A tyrosine on one of the target's helices is the landmark of this site, offering a binder both a packing surface and a backbone hydrogen bond. The target is a PIN domain-containing protein from the Microgenomates group, and the binder is a nanobody.

Target sequence: MDRVVLDTDTLIDYSKGYAPWIDTAMQTGSIRPVLPTIVIAEFFASKTLDDPYEIEVADRTFALFDRQDLTEPIAKTLGGLLRHKTYPVGAGTADLIIAATALSLQAPLATRNTAHFRSIPGLAFFPKVLP

Starting nanobody: QVQLQESGGGLVQPGGSLRLSCAASGFTVSNYAMGWFRQAPGKEREFVAASIAVGGRTNYADSVKGRFTISTDNAKNTVYLQMNSLNSGDTAVYYCAARMNLFLPLDDIGTYSYWGQGTQVTVSS

In silico complex, binder last:
């Protein structure tokens, strides 16, 4: 089963009905979506999550995903990106954690913004995108 | 393999009651949004009721509110529609539907991925 790491915009798209492939992947088991916990943090930054109902819907949804914490191996991968400056100018910390997660898991990243991440060596994208 | 099987339809007099069942397999109903839709002859399929188990959230079409109740039995992996005070406008084929996405509006027919074959409800004197 191939894993795919989700970025924050992809999760937001899913919540708005723009990423139906996630439902198909979860039901069929053909692809295993992985949710970095930093993405959960960014999703919960929305003021819509002041509503307890929206919190419960999000919690129930995320419980169905494979969630990936920032582990020591991922942190070391992130450290390498920072040390060698192998990332785009202006990349935010959350973006780098997400990229390091994908690199450490050897899994492609699902993002609307492949250009934002394309300078990171070894990072693959879902669906496949030619560099 | 996801399957939805409706049962409990039939002929009923005006003012009567009927309980529809939707037995699900291939997924757990408490993790999904579950809905009931209906289609009367010559009309488009329309929303009746839907629920998600989390938070006990339900939604009902205005035409059935106060008369119909959606519920679940997680042990049987089954969703019910209790229909009371039936009238001729309730005559239709009733369909059970399911989707995994819990964020989207419950009454949006186009977001439901899985459908049963339907069960006929006829209200006549």
């Amino acid at each position: 089963m191939d894993r795919v790491v989700l970025d924050t915009d992809t999760l937001i798209d899913y919540s708005k009905g723009y990423a139906p492939w996630i439902d198909t992947a979860m039901q069929t088991g053909s692809i295993r979506p992985v949710l970095p916990t930093i993405v959960i943090a960014e999703f919960f930054a929305s003021k819509t999550l002041d509503d307890p109902y929206e919190i419960e819907v999000a919690d129930r949804t995320f419980a169905l995903f494979d969630r990936q914490d920032l582990t020591e191996p991922i942190a070391k991968t992130l450290g390498g990106l920072l040390r060698h400056k192998t990332y785009p100018v202006g990349a935010g910390t959350a973006d780098l954690i997400i990229a390091a997660t994908a690199l450490s898991l050897q899994a492609p990243l699902a993002t609307r913004n492949t250009a934002h991440f394309r300078s990171i060596p070894g990072l693959a994208f879902f669906p496949k995108v030619l560099p | 393999q996801v399957q939805l099987q409706e049962s409990g339809g039939g002929l009923v007099q005006p003012g009567g009651s009927l309980r529809l069942s939707c037995a699900a397999s291939g997924f757990t109903v408490s993790n999904y949004a579950m809905g009931w839709f209906r289609q009367a002859p010559g009309k488009e399929r329309e929303f009746v009721a839907a629920s998600i188990a989390v938070g006990g959230r339900t939604n009902y079409a205005d035409s059935v509110k106060g008369r119909f109740t959606i519920s679940t039995d997680n042990a049987k992996n089954t969703v019910y529609l209790q229909m009371n005070s039936l009238n001729s406008g309730d005559t239709a084929v009733y369909y059970c539907a399911a989707r995994m996405n819990l964020f989207l509006p419950l009454d949006d027919i186009g977001t439901y991925s899985y459908w049963g074959q339907g069960t006929q409800v006829t209200v006549s004197s």

Numbering runs sequentially along each chain, not by an antibody scheme. Every structure and outcome here comes from computational prediction, and nothing has been measured in an assay.

That tyrosine is Tyr14. At the start, the nanobody's CDR3 meets it with Asn101 and Phe103, CDR2 lies against the target helix carrying Tyr53, Val57 and Arg60, and CDR1 reaches target Gln27 and Leu64. Each variant is built on the current lead, meaning the best design so far, and all mutations are in the nanobody.

Predicted affinity after Phe27 to Leu, in CDR1, stands about level with that of the starting design. Neither side chain makes a lasting contact with the target, which probably explains the indifference, although the binder's Met100 loses its packing on target Leu64. Phe27 stays.

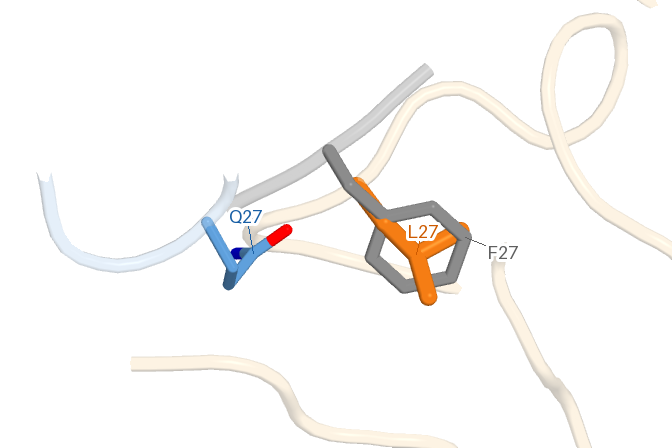
Phe27 to Leu near target Gln27, with the old side chain in gray, the new one in orange and the target in blue. In every panel, a dashed line is a polar contact in that particular model; the text goes by what most predictions agree on, which may be fewer bonds.

With Gly56 to Asp in CDR2 and Phe103 to Met in CDR3, the nanobody is predicted to bind more tightly. Position 56 has no stable contact before or after. Met103 keeps the phenylalanine's target partners (Tyr14, Ser15, Phe43, Val57, Ala58 and Thr61) and adds Phe62, perhaps because a flexible chain fits this pocket better than a rigid ring. The binder's Leu102 also gains packing on target Val57 and a backbone hydrogen bond to Thr61, while its Val54 replaces Ile52 against target Tyr53. Neither mutation can be credited alone, and both carry forward.

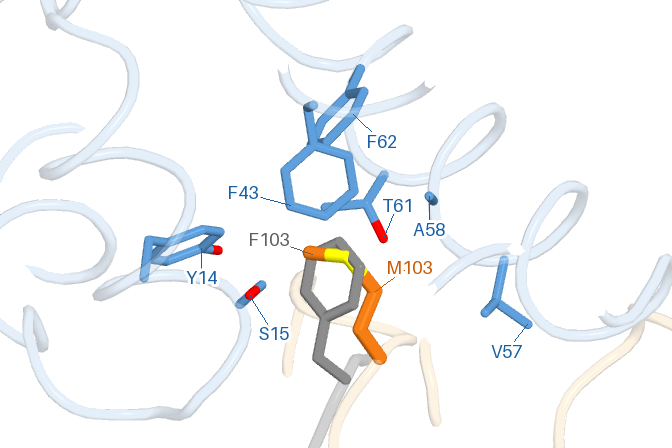
Phe103 to Met among target Tyr14, Ser15, Phe43, Val57, Ala58, Thr61 and Phe62.

Asn31 to Phe in CDR1, together with Val54 to Ile in CDR2, seems to hurt predicted binding badly. In the current lead, Asn31 only grazes target Arg60 and Leu64, while Val54 nestles against Tyr53, Glu56, Val57 and Arg60. Both replacements are bulkier, so crowding is plausible, but the variant has no reliable placement on the target to check this against. It is dropped.

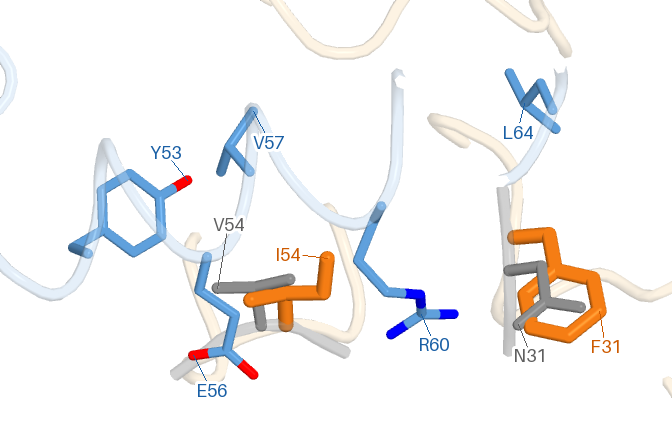
Val54 to Ile and Asn31 to Phe, with target Tyr53, Glu56, Val57, Arg60 and Leu64.

Modelled affinity after Met100 to Ser and Tyr114 to Gln, both in CDR3, falls below that of the current lead. Met100 covers a hydrophobic patch formed by target Met26, Leu64 and Phe65, and serine trades that for a hydrogen bond to Asp23. Gln114 rests on target Gln27 just as the tyrosine does. The uncovered patch is the likelier cause, though the pair cannot be separated, and neither is kept.

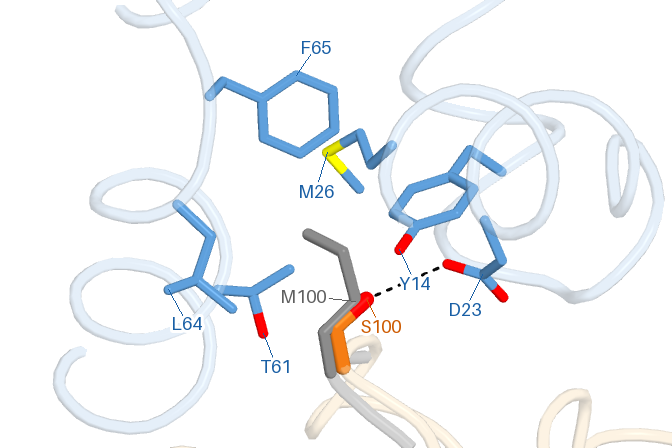
Met100 to Ser, with target residues including Asp23, Met26, Leu64 and Phe65.

With Val54 to Tyr in CDR2 and Leu104 to Glu in CDR3, the binder is expected to hold the target far less tightly. No trustworthy complex emerges. Tyrosine may be too large for the valine's seat on the helix. Glutamate might look like a partner for target Lys16, but it removes the nonpolar side chain that lies on Lys16 and Gly17. Either could be responsible, and the lead is unchanged.

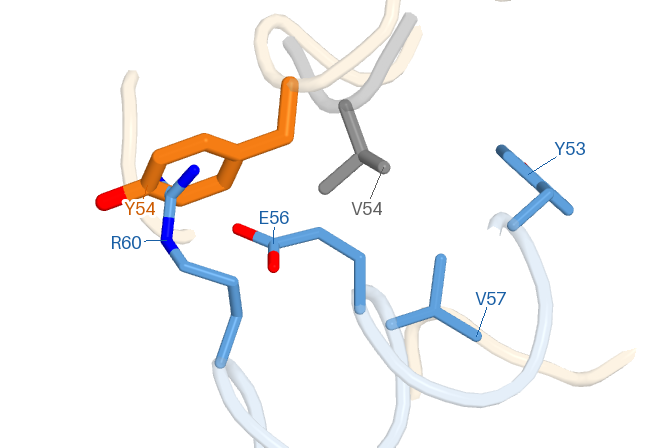
Val54 to Tyr, overlaid on the earlier design's pose, with target Tyr53, Glu56, Val57 and Arg60.

Pairing Arg57 to Gln in CDR2 with Leu102 to Trp in CDR3 looks very damaging to computed binding. The binder's Arg57 leans on target Tyr53, and Leu102 fits against target Val57 and Arg60 while its backbone bonds to Thr61. A large indole could displace that backbone, and glutamine may cover the tyrosine less well. With the variant's binding mode uncertain, both ideas remain guesses. The pair is discarded.

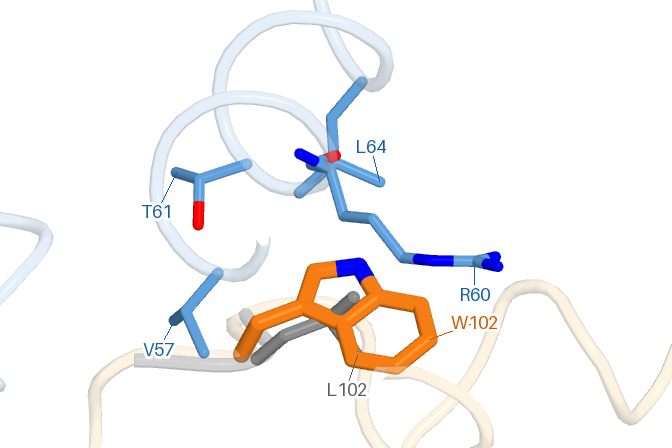
Leu102 to Trp beside target Val57, Arg60, Thr61 and Leu64.

Predicted affinity after Ala53 to Ser in CDR2 and Tyr114 to Phe in CDR3 stands above that of the current lead. The alanine has no steady partner, whereas serine, only a hydroxyl larger, hydrogen-bonds to target Arg60. Phe114 preserves the packing on target Gln27, and the binder's Ser113 now touches target Asp23. The new hydrogen bond is an attractive explanation, but no variant isolates it. Both mutations join the lead.

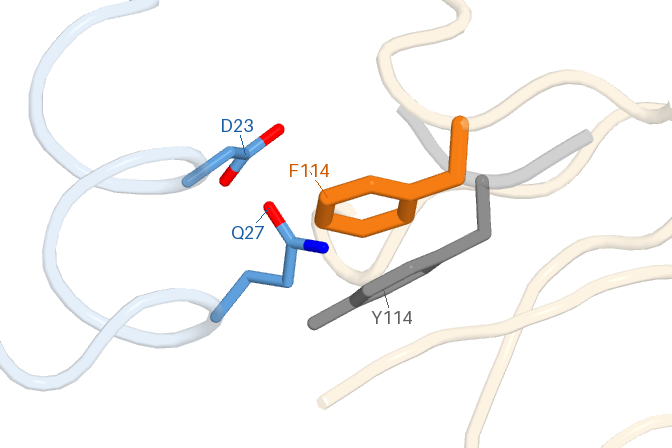
Tyr114 to Phe near target Asp23 and Gln27.

With Leu104 to Phe alone, the modelled nanobody binds much less tightly. Either side chain lies against target Lys16 and Gly17. Elsewhere, the binder's Thr111 gains a contact with Gly17, and Met100 loses target Phe65. The ring may nudge CDR3 out of position, but these modest shifts do not really explain so large a loss. Leu104 stays.

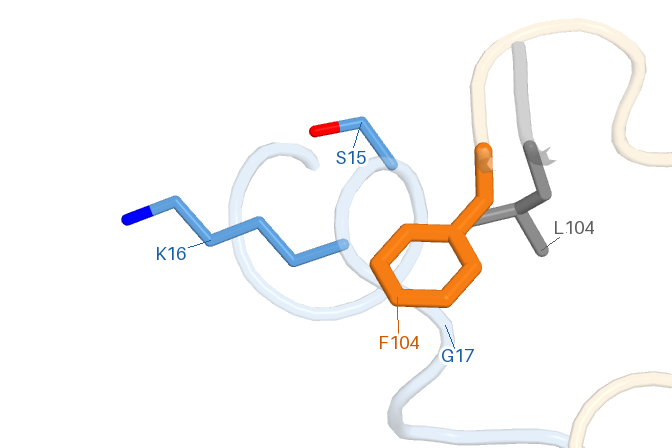
Leu104 to Phe beside target Ser15, Lys16 and Gly17.

Leu102 to Asp, also on its own, seems to hurt predicted binding severely, leaving no convincing docked arrangement. The leucine packs against target Val57 and Arg60. An aspartate could in principle pair with that arginine, but it is shorter and costly to strip of water, so the position probably needs nonpolar surface more than a complementary charge. The lead keeps its leucine.

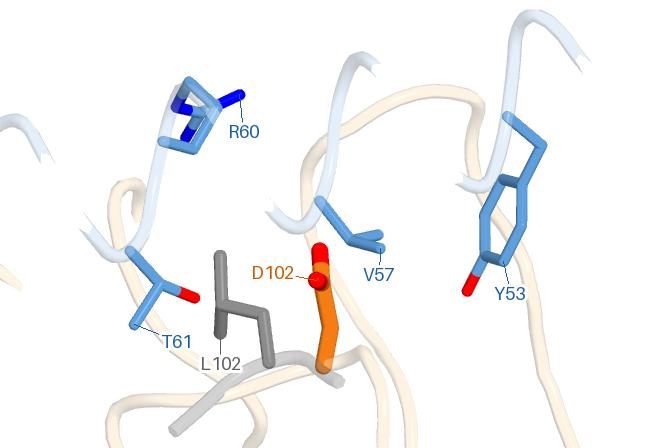
Leu102 to Asp, overlaid on the earlier design's pose, with target Tyr53, Val57, Arg60 and Thr61.

Computed affinity after Phe114 to Leu rises above that of the current lead. Leucine only brushes target Gln27, where the ring packs against it. Meanwhile, the neighbouring Ser113 gives up its packing and hydrogen bond with target Asp23 and bonds to Gln27 instead. The benefit may therefore be indirect, with a smaller side chain letting its neighbour find a better partner. Leu114 is carried forward.

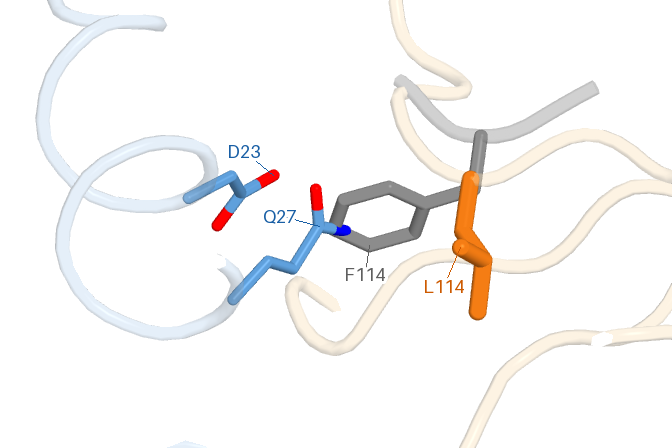
Phe114 to Leu near target Asp23 and Gln27.

With Asn31 to Ile in CDR1 and Leu102 to Ser in CDR3, the binder is predicted to bind far more weakly. In the lead, Asn31 now rests on target Leu64, and Leu102 still covers Val57 and Arg60. The variant cannot be placed with confidence. Loss of the leucine's packing would agree with the aspartate result, though Ile31 may contribute. Neither is adopted.

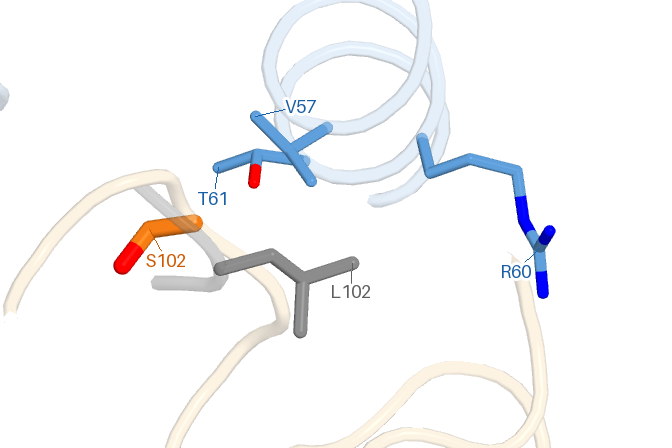
Leu102 to Ser, overlaid on the earlier design's pose, with target Val57, Arg60 and Thr61.

Ile52 to Thr, in CDR2, seems to weaken modelled binding. Isoleucine makes glancing contact with target Tyr53 and Val57, and threonine retains only the touch on Tyr53. Even at this margin, a larger nonpolar side chain may help to exclude water or support the loop. Ile52 remains.

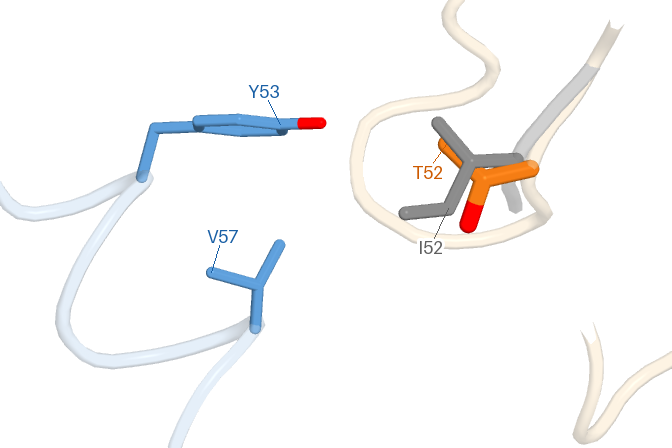
Ile52 to Thr beside target Tyr53 and Val57.

Expected affinity after Ser30 to Ala, in CDR1, roughly matches that of the current lead. This residue hydrogen-bonds to target Arg60 through its backbone, and alanine does the same, so the hydroxyl appears dispensable. With no clear gain, the lead retains serine.

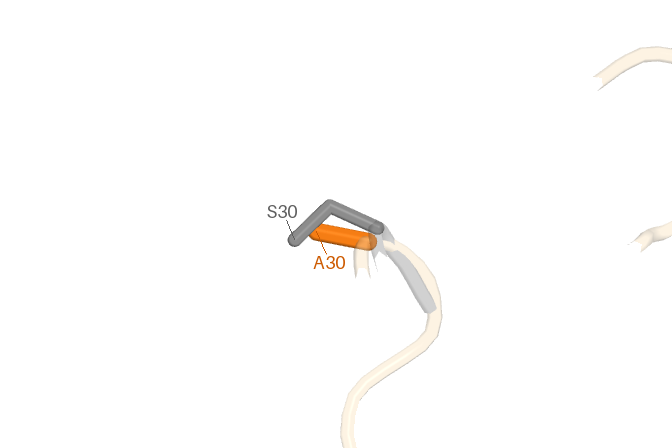
Ser30 to Ala, with no target residue close enough to be drawn.

With Asn101 to Tyr and Ser113 to Thr, both in CDR3, predicted binding is far weaker. Asn101 packs on target Tyr14 and hydrogen-bonds to its backbone, while Ser113 bonds to target Gln27. A tyrosine is unlikely to reproduce the short amide's geometry, and threonine adds a methyl group that may need room. No dependable structure is available to apportion the loss, and both are left behind.

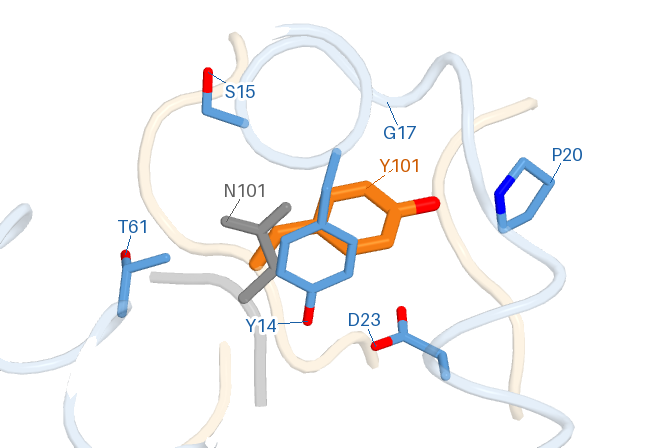
Asn101 to Tyr, with target Tyr14, Ser15, Gly17, Pro20, Asp23 and Thr61.

Ser113 to Lys seems to hurt computed binding. The hydrogen bond to target Gln27 disappears, and the lysine lies against Asp23 with no salt bridge evident. Having an opposite charge nearby apparently does not repay the lost bond, so Ser113 stays.

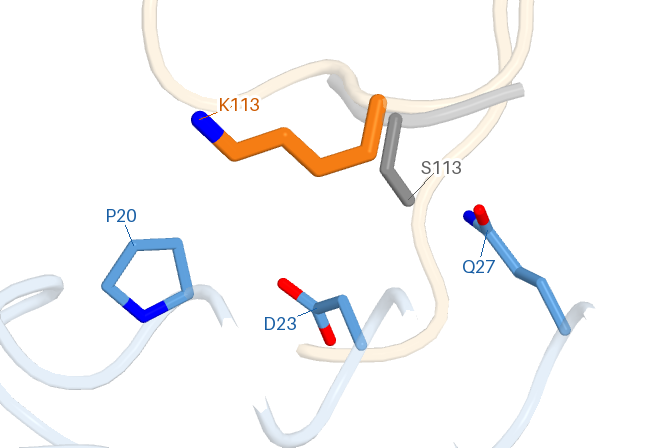
Ser113 to Lys near target Pro20, Asp23 and Gln27.

The best design overall carries Ala53 to Ser, Gly56 to Asp, Phe103 to Met and Tyr114 to Leu, the last by way of Phe. Its predicted binding is far better than that of the start, and its interface is modelled with confidence.

Final nanobody: QVQLQESGGGLVQPGGSLRLSCAASGFTVSNYAMGWFRQAPGKEREFVAASISVGDRTNYADSVKGRFTISTDNAKNTVYLQMNSLNSGDTAVYYCAARMNLMLPLDDIGTYSLWGQGTQVTVSS

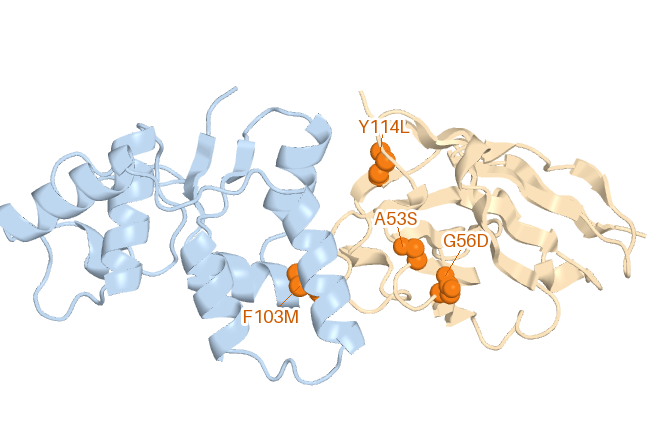
The whole final complex, with the target in pale blue, the binder in pale orange and the side chains that differ from the start as orange spheres.

For this target, the predictions favor a CDR3 built around medium-sized, nonaromatic hydrophobic side chains. Met100 covers target Met26, Leu64 and Phe65, Leu102 sits on Val57 and Arg60, Met103 fills the pocket between Tyr14 and Phe62, and Leu104 lies over Lys16 and Gly17. In CDR2, they favor keeping a compact Val54 and a nonpolar Ile52, with Arg57 against target Tyr53.

Around that core, the preferred polar residues are small and neutral: Asn101 for the backbone of target Tyr14, Ser53 for Arg60 and Ser113 for Gln27, with leucine rather than phenylalanine next door at 114. Binder positions 27 and 30 tolerate the mild changes tried. Single mutations argue against Asp at 102, Phe at 104, Thr at 52 and Lys at 113. Paired mutations suggest, less firmly, avoiding extra bulk at 31, 54, 101 and 102, and polar replacements at 100, 102 and 104.